# Redesigning a nanobody against an AMP-binding enzyme domain

A histidine on a short helix sat at the center of this binding site, with small alanines beside it and charged side chains farther out. It belonged to the target, an AMP-binding enzyme C-terminal domain-containing protein from Pseudonocardia sp. 73-21. The binder was a 120-residue nanobody.

Target sequence: MVDRYKDIVKSGGKNVSSMRVEAVLHAHPGVLRAAVIGLPHQRWGEAVTAVVVSRPGAVADEKDVLGFCRDRLAGFERPKRVVFADGLPETVGGKVLTYKLRAQLAELYGG

Starting nanobody: QVQLQESGGGLVQAGGSLRLSCAASGSISSFVRMDWDRQAPGKQRELVATIISDGSTTYADSVKGRFTISRDNAKNTVYLQMNSLKPEDTAVYYCNAVEILSPGYWGEYWGQGTQVTVSS

Predicted structure:
């Protein structure tokens, strides 16, 4: 567990694997890239949050992506929101810089 | 590095059938999604069919009822059965796969493509 701190969102007292949620999101045919972060939330402590870049020509919206997750993730694992972006901040090697996403979206739930 | 190799393309008369294969150099059991895409000359690449890890499939409207995606994990191969082919199906068909390597990091793999030509 210690070597997995970045992988875990603690939401409502439950540990949520960001990698597991990302795997489900990347299975969606309209998703090009997805990252999962925890953001401050008054009710949950942290809320599971998906940031998604759509495939060109995809018509999926937040409701469609959340519906896809509903069928494939337990309730506490599901993103509370799906935020669409034109791209994700990444290292040169293609790893998402999640701290930048957390900073950019820090007030999503009324911060 | 996983490599994907398509095969089974060729020249076929309208109304005919072809079966495309996409062989992976390693196990496909870890892939969250595998797709067939196609690209006709002068057009954008379009998603044709998807199969995901739970076996669910989706298809572009233009191919529904005519194309079937399937996979064989033991052979590390994904198939596209193409029936009732039309000239507008003429394209290079690409196999694509996605896996999650670590949080915020994924692998995406593409084959080199196989040409399908449907004559009228």
């Amino acid at each position: 567990m210690v070597d997995r701190y970045k992988d875990i969102v603690k939401s409502g007292g439950k540990n949520v694997s960001s990698m597991r949620v990302e795997a489900v999101l990347h299975a969606h045919p309209g998703v090009l890239r997805a990252a999962v972060i925890g953001l401050p939330h008054q009710r949950w402590g942290e809320a599971v949050t998906a940031v998604v870049v759509s495939r060109p020509g995809a018509v999926a919206d937040e409701k469609d992506v959340l519906g896809f997750c509903r069928d494939r993730l337990a309730g506490f694992e599901r993103p509370k929101r799906v935020v669409f972006a034109d791209g994700l901040p990444e290292t040169v090697g293609g790893k998402v810089l999640t701290y930048k996403l957390r900073a950019q979206l820090a007030e999503l739930y009324g911060g | 590095q996983v490599q994907l190799q398509e095969s089974g393309g060729g020249l076929v008369q309208a109304g005919g059938s072809l079966r495309l294969s996409c062989a992976a150099s390693g196990s496909i059991s870890s892939f969250v999604r595998m797709d067939w895409d196609r690209q006709a000359p002068g057009k954008q690449r379009e998603l044709v069919a998807t199969i995901i890890s739970d076996g669910s499939t989706t298809y572009a409207d233009s191919v529904k009822g005519r194309f079937t995606i399937s996979r064989d994990n033991a052979k590390n191969t994904v198939y596209l059965q193409m029936n009732s082919l039309k000239p507008e199906d003429t394209a290079v068909y690409y196999c694509n796969a996605v896996e999650i390597l670590s949080p915020g990091y994924w692998g995406e793999y593409w084959g080199q493509g196989t040409q399908v030509t449907v004559s009228s």

Residues are numbered sequentially along each chain, without an antibody numbering scheme. All structures and binding outcomes here were computed, and none was measured.

That histidine, His26, was surrounded in the starting model by the nanobody's Val32 and Arg33 from CDR1 and Val98, Ile100 and Trp106 from CDR3. To one side, CDR2 met the target's Ala27, Pro29, Phe68 and Arg72. To the other, CDR3 reached the target's Met19, Glu22 and the loop from Gly94 to Val96. The nanobody's Asp35 and Asp37 formed salt bridges with the target's Arg55. A script chose the replacements, all in the nanobody, and each variant was built on and compared with the best design so far.

1. Arg33→Trp came out far behind in the prediction. The nanobody's Arg33 had lain against the target's Ala27 and hydrogen-bonded to the backbone of His26, His28 and Val31. With tryptophan, the model could not place the nanobody reliably. A bulky indole probably could not replace an arginine's spread of hydrogen-bond donors, even though it removed a positive charge near the target's Arg55.

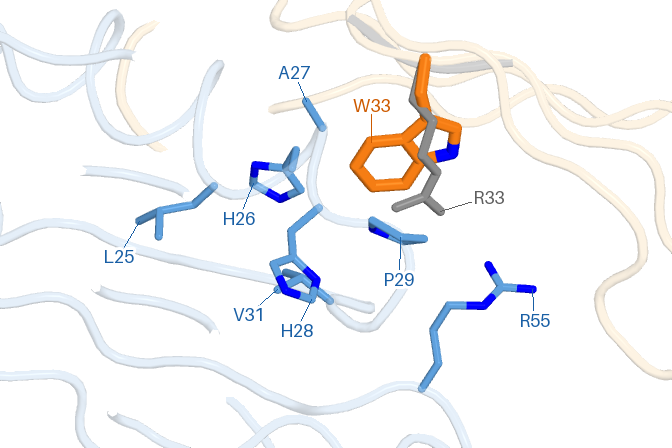
Arg33→Trp laid onto the earlier pose near target His26, His28, Val31 and Arg55, with the old side chain gray, the new one orange and target residues blue. Dashes in these pictures mark polar contacts in a single prediction; the discussion ignores those that don't recur across predictions.

2. Thr58→Phe was favored by the calculation and became the best design so far. In CDR2, threonine had only grazed the target's Pro29, whereas phenylalanine rested against both Pro29 and Phe68. Aromatic rings pair well with proline and with each other, and this extra nonpolar contact apparently outweighed the loss of the nanobody's Val98 contact with His26.

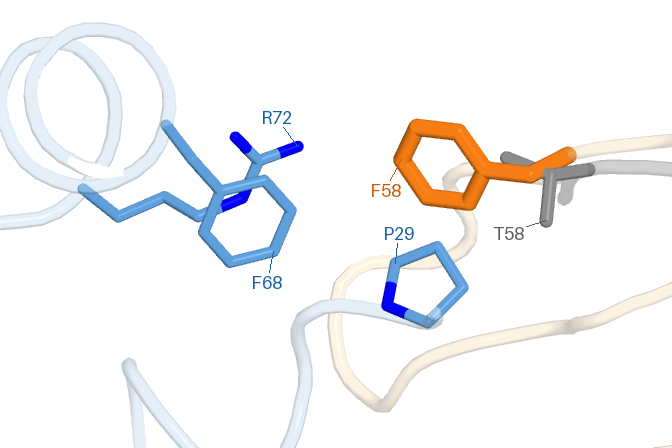
Thr58→Phe beside target Pro29, Phe68 and Arg72.

3. With Ile52→Val + Ser56→Gly, predicted binding was weaker. Isoleucine had nestled against the target's Ala27 and Phe68, which the shorter valine hardly reached. Glycine also gave up the serine's hydrogen bond to the target's Arg72. Both replacements thinned the CDR2 interface, so either could have been responsible.

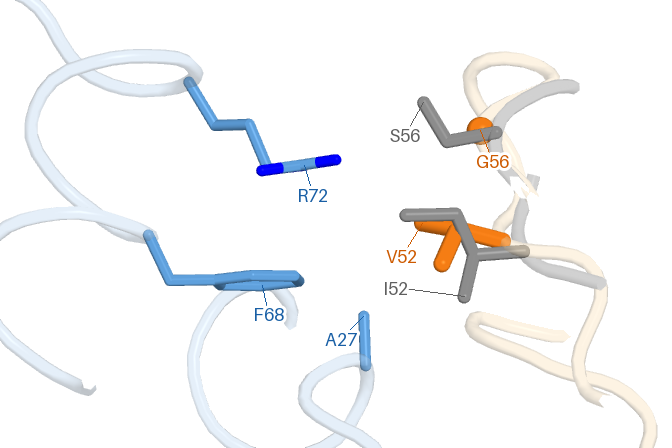
Ile52→Val + Ser56→Gly near target Ala27, Phe68 and Arg72.

4. Phe58→Ile + Ser102→Gly underperformed in silico. Isoleucine kept the contact with the target's Pro29 but missed Phe68. In CDR3, Ser102 had only brushed the target's Met19, Glu22 and Lys95, and glycine still brushed Met19 and Glu22. Losing the ring seemed the likelier cost, although the pair did not separate the effects.

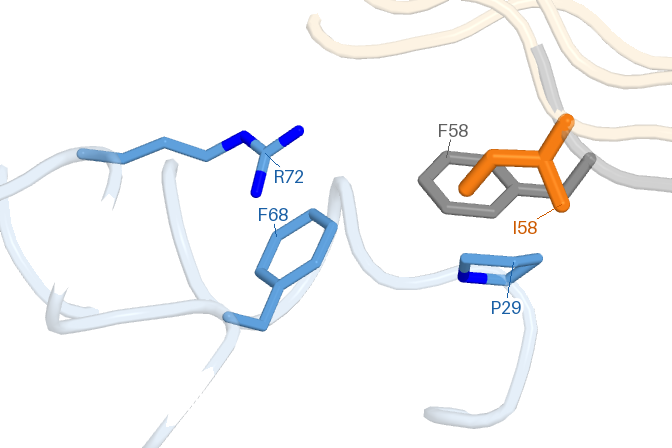
Phe58→Ile with target Pro29, Phe68 and Arg72.

5. Ser102→Gly + Trp106→Ala came out ahead in the prediction, and both were carried forward. Gly102 again stayed at the margin. Tryptophan had leaned on His26 and on the target's own Arg33, while alanine kept only His26. Elsewhere, the nanobody's framework residue Leu47 gained contact with the target's Arg55. A trimmer, more flexible CDR3 may have let the nanobody settle better, but neither replacement could be credited alone.

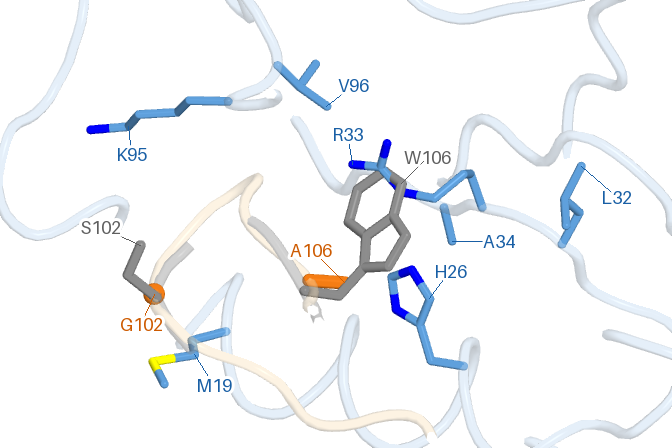
Ser102→Gly + Trp106→Ala amid target Met19, His26, Arg33, Lys95 and Val96.

6. The calculation disfavored Val32→Ile + Phe58→Ala. Isoleucine met the target's Ala23 and His26 just as valine had, but alanine lost the phenylalanine's hold on Pro29 and Phe68. The nanobody's Leu47 also left Arg55, and its Ser56 lost the hydrogen bond to Arg72. The result was consistent with position 58 needing a large side chain, though Ile32 may have contributed.

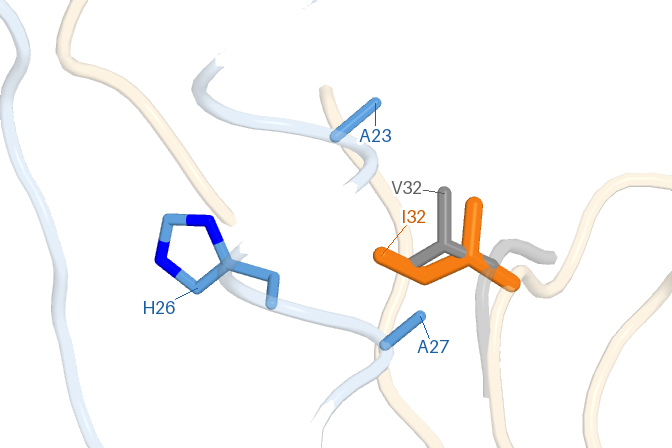
Val32→Ile next to target Ala23, His26 and Ala27.

7. Gly107→Ala left predicted binding essentially unchanged and was not kept. Neither residue made lasting contact with the target, so this part of CDR3 seemed to have room for a methyl group and nothing to gain from it.

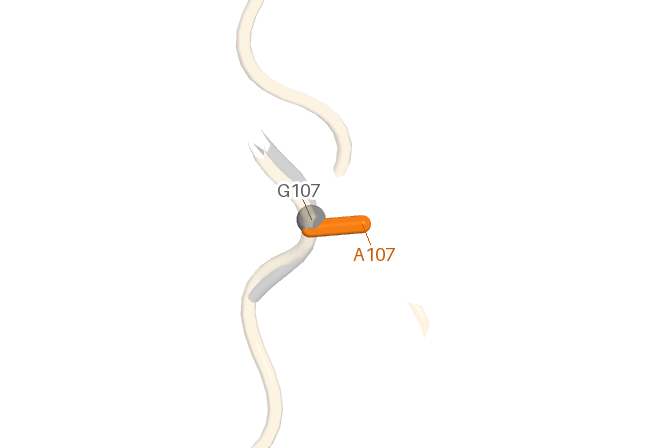
Gly107→Ala, with no target residue close enough to be drawn.

8. Tyr105→Leu + Glu108→Ser outperformed the best design so far in silico and took its place. Leucine lay against the target's Gly94 and Lys95, as tyrosine had, and neither residue at 108 held any steady contact. The visible gains were in the nanobody's neighboring backbone, where Pro103 now hydrogen-bonded to the target's Lys95 and Gly104 to the target's Arg33. The pair may have helped the CDR3 tip seat itself, with each replacement's share unresolved.

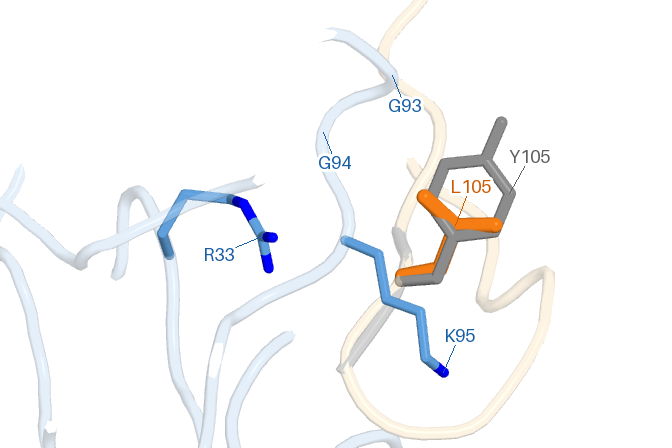
Tyr105→Leu beside target Arg33, Gly93, Gly94 and Lys95.

9. Predicted binding was far weaker with Leu101→Ser + Pro103→Leu. Position 101 only skimmed the target's Met19, before and after. Proline, however, had touched the target's Asp7 and Met19 and made a backbone hydrogen bond to Lys95, and leucine did none of this. The nanobody's Val32, Val98 and Ile100 each lost contact with part of the helix too. Since proline restricts backbone shape, removing it plausibly disturbed the whole loop, though Ser101 was not tested alone.

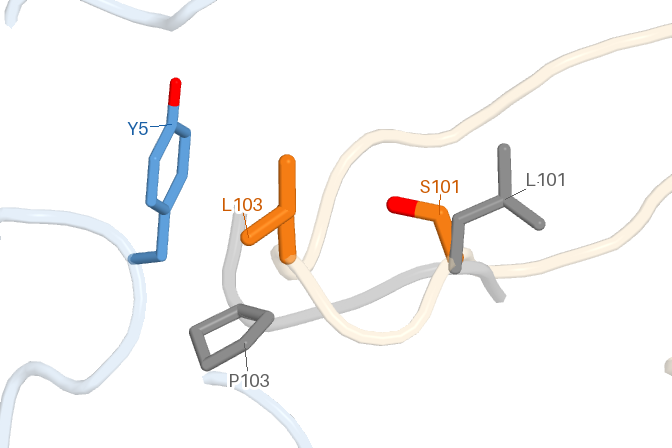
Leu101→Ser + Pro103→Leu, with the old binder laid onto the new pose and target Tyr5 drawn.

10. Ile52→Glu + Phe58→Gln was strongly disfavored by the calculation. In the best design so far, Ile52 covered the target's Ala27 and Phe68, while Phe58 now rested on Pro29 alone. The variant yielded no trustworthy binding arrangement. Putting a charge and a polar amide against this nonpolar patch would probably strip them of water with little in return.

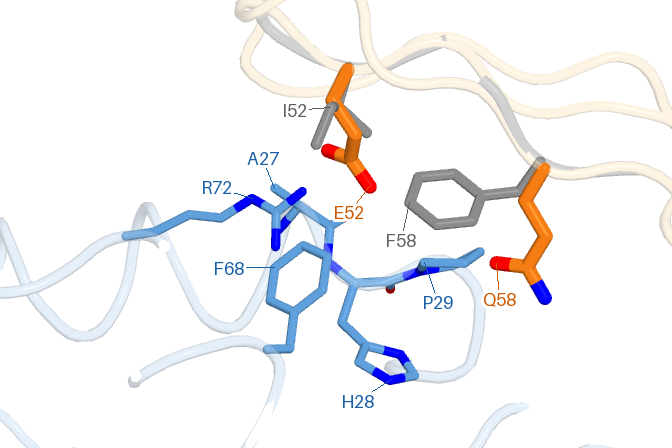
Ile52→Glu + Phe58→Gln laid onto the earlier pose near target Ala27, Pro29, Phe68 and Arg72.

11. Val32→Ile + Asp54→Tyr fell behind in the prediction. Isoleucine kept the target's Ala23 but traded His26 for Ala27. Tyrosine gave up the aspartate's salt bridge with the target's Arg72 and found no stable partner, and the nanobody's Ile52 slipped off Phe68. The salt bridge may have steadied CDR2, although Ile32 had now appeared in another weaker variant and remained a suspect.

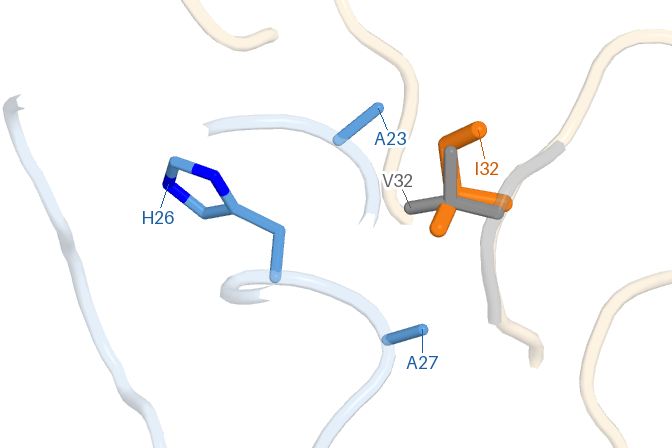
Val32→Ile alongside target Ala23, His26 and Ala27.

12. Ile100→Phe + Gly104→Asp weakened predicted binding. Phenylalanine kept the isoleucine's contacts with the target's Met19, Ala23 and His26 and added Glu22. Gly104 had made backbone hydrogen bonds to the target's Glu22, Arg33 and Val96, all of which aspartate lost while merely leaning on Lys95. The nanobody's Val32, Val98 and Pro103 also lost contacts. The turn may have needed glycine's backbone freedom, and the ring may have crowded its neighbors.

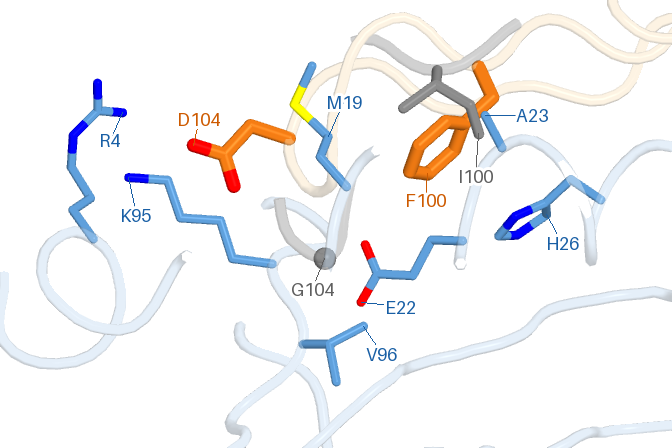
Ile100→Phe + Gly104→Asp among target Met19, Glu22, His26, Lys95 and Val96.

13. Ile100→Tyr + Gly102→Tyr also underperformed in silico. Tyr100 retained the helix contacts and added a hydrogen bond to the target's Glu22, while Tyr102 had no consistent contact. As in the Phe100 variant, the nanobody's Val32 left Ala23, Val98 left His26 and Pro103 left Asp7. The repeated pattern suggested that a ring at 100 made its own contacts at its neighbors' expense.

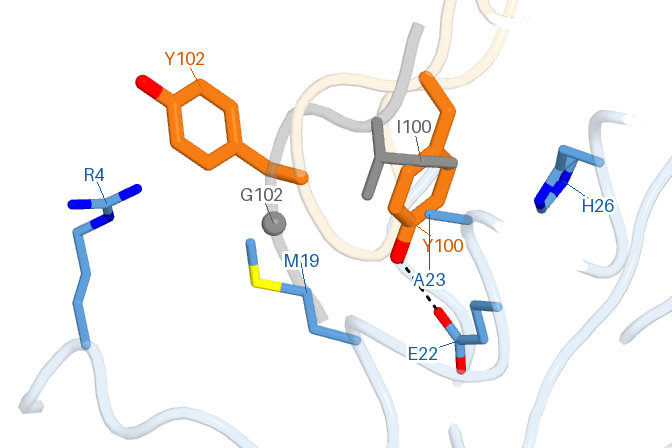
Ile100→Tyr + Gly102→Tyr near target Met19, Glu22, Ala23 and His26.

14. Ile100→Met + Gly102→Glu came out about level in the prediction and was not adopted. Flexible methionine covered the same helix residues as isoleucine, plus Glu22, without the losses seen with rings. Glutamate formed a salt bridge with the target's Lys95, but the backbone hydrogen bonds from Pro103 to that lysine and from Gly104 to the target's Arg33 disappeared. Gains and losses may have cancelled.

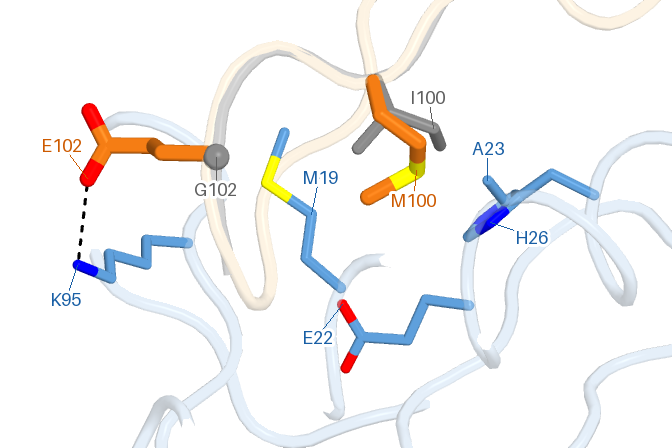
Ile100→Met + Gly102→Glu with target Met19, Glu22, His26 and Lys95.

15. For Asp54→Leu + Gly102→Asp, the calculation pointed to weaker binding. Asp102 paired with the target's Lys95, and again Pro103 lost its hydrogen bond there. Leucine forfeited the salt bridge with the target's Arg72, and the nanobody's Ile52 came away from Phe68, just as with Tyr54. That echo supported a role for Asp54 in holding CDR2 in place.

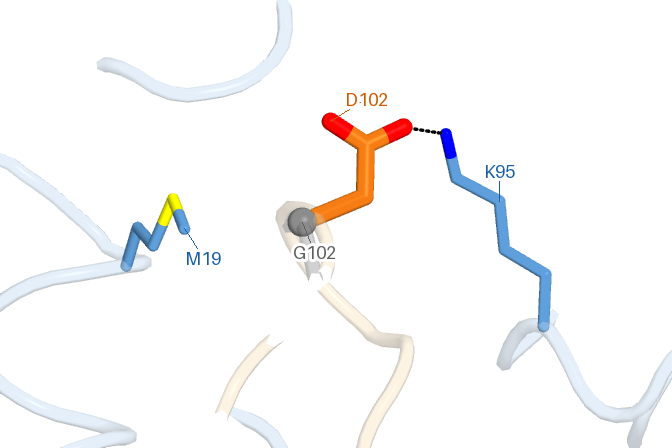
Gly102→Asp near target Met19 and Lys95.

16. Ile100→Val made no appreciable difference to predicted binding, so isoleucine stayed. Valine still reached the target's Met19, Ala23 and His26, suggesting that a modest aliphatic side chain was enough for this face of the helix.

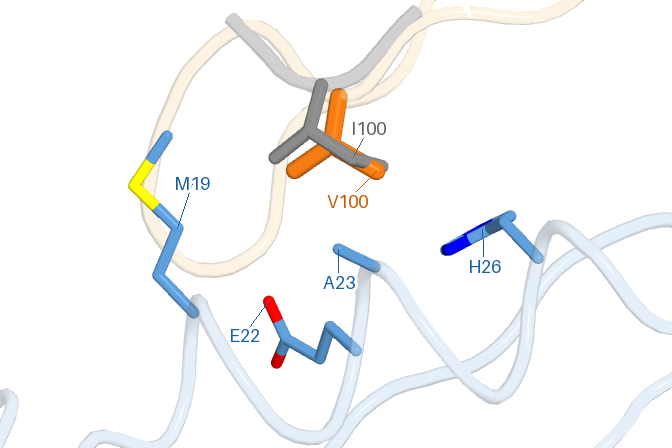
Ile100→Val against target Met19, Glu22, Ala23 and His26.

17. Ile52→Tyr underperformed by a wide margin in silico. Isoleucine had fitted against the target's Ala27 and Phe68, but with tyrosine the model found no dependable placement for the nanobody. The ring was probably too large for the space. Taken with the valine and glutamate variants, this suggested a position sensitive to size and perhaps polarity.

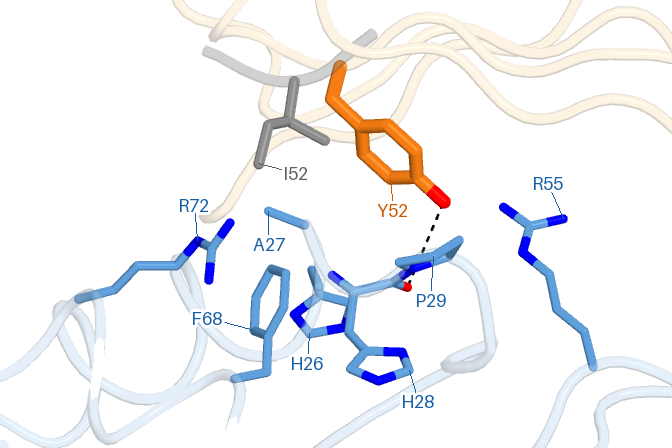
Ile52→Tyr laid onto the earlier pose near target Ala27, Pro29, Phe68 and Arg72.

18. Asp35→Trp + Ala106→Glu was disfavored by the calculation. Glutamate went beyond alanine's simple contact, hydrogen-bonding to His26 and forming a salt bridge with the target's Arg33. Tryptophan, however, replaced the salt bridge to the target's Arg55 with a glancing touch. The nanobody's Arg33 lost its hydrogen bond to His28, and Val98 and Leu105 lost contacts too. Either the missing charge at 35 or the added bulk at both positions could have outweighed the new bonds.

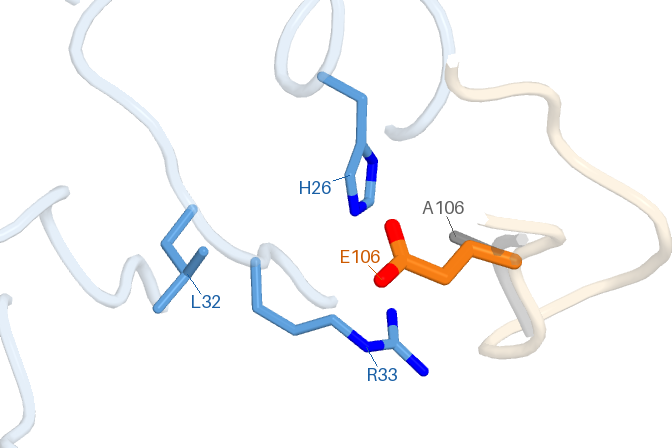
Ala106→Glu beside target His26, Leu32 and Arg33.

The best design overall was variant 8, which carried Thr58→Phe + Ser102→Gly + Tyr105→Leu + Trp106→Ala + Glu108→Ser. Its predicted binding was far stronger than the starting nanobody's, and its interface was modelled with confidence.

Final nanobody: QVQLQESGGGLVQAGGSLRLSCAASGSISSFVRMDWDRQAPGKQRELVATIISDGSTFYADSVKGRFTISRDNAKNTVYLQMNSLKPEDTAVYYCNAVEILGPGLAGSYWGQGTQVTVSS

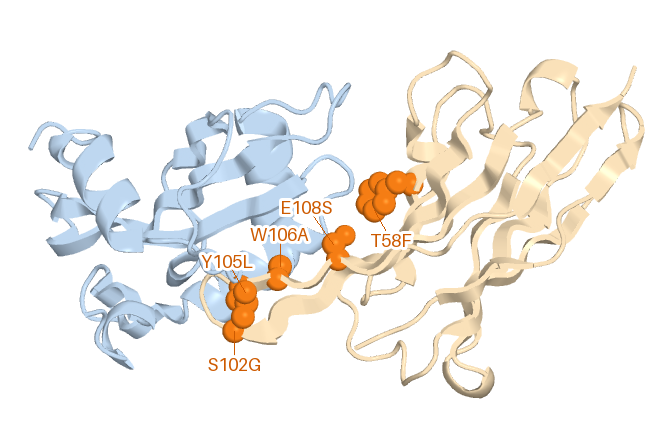
The whole final complex, with the target pale blue, the binder pale orange and side chains that differ from the start as orange spheres.

What did this target want from a binder? The predictions favored an arginine at nanobody position 33 to bond with the target backbone around His26, and aspartates at 35 and 54 facing the target's Arg55 and Arg72. Over the nonpolar patch of Ala27, Pro29 and Phe68, they favored isoleucine at 52 and phenylalanine at 58. Against the target's Met19, Ala23 and His26, position 100 tolerated isoleucine, valine or, in a paired variant, methionine.

At the CDR3 tip, the predictions favored a compact loop that bonded through its backbone, with Pro103 and Gly104 retained and Gly102, Leu105 and Ala106 around them, though that evidence came from paired replacements. They argued against aromatic rings at 33, 52 and 100, polar side chains on the nonpolar patch, and new salt bridges gained at the expense of existing hydrogen bonds.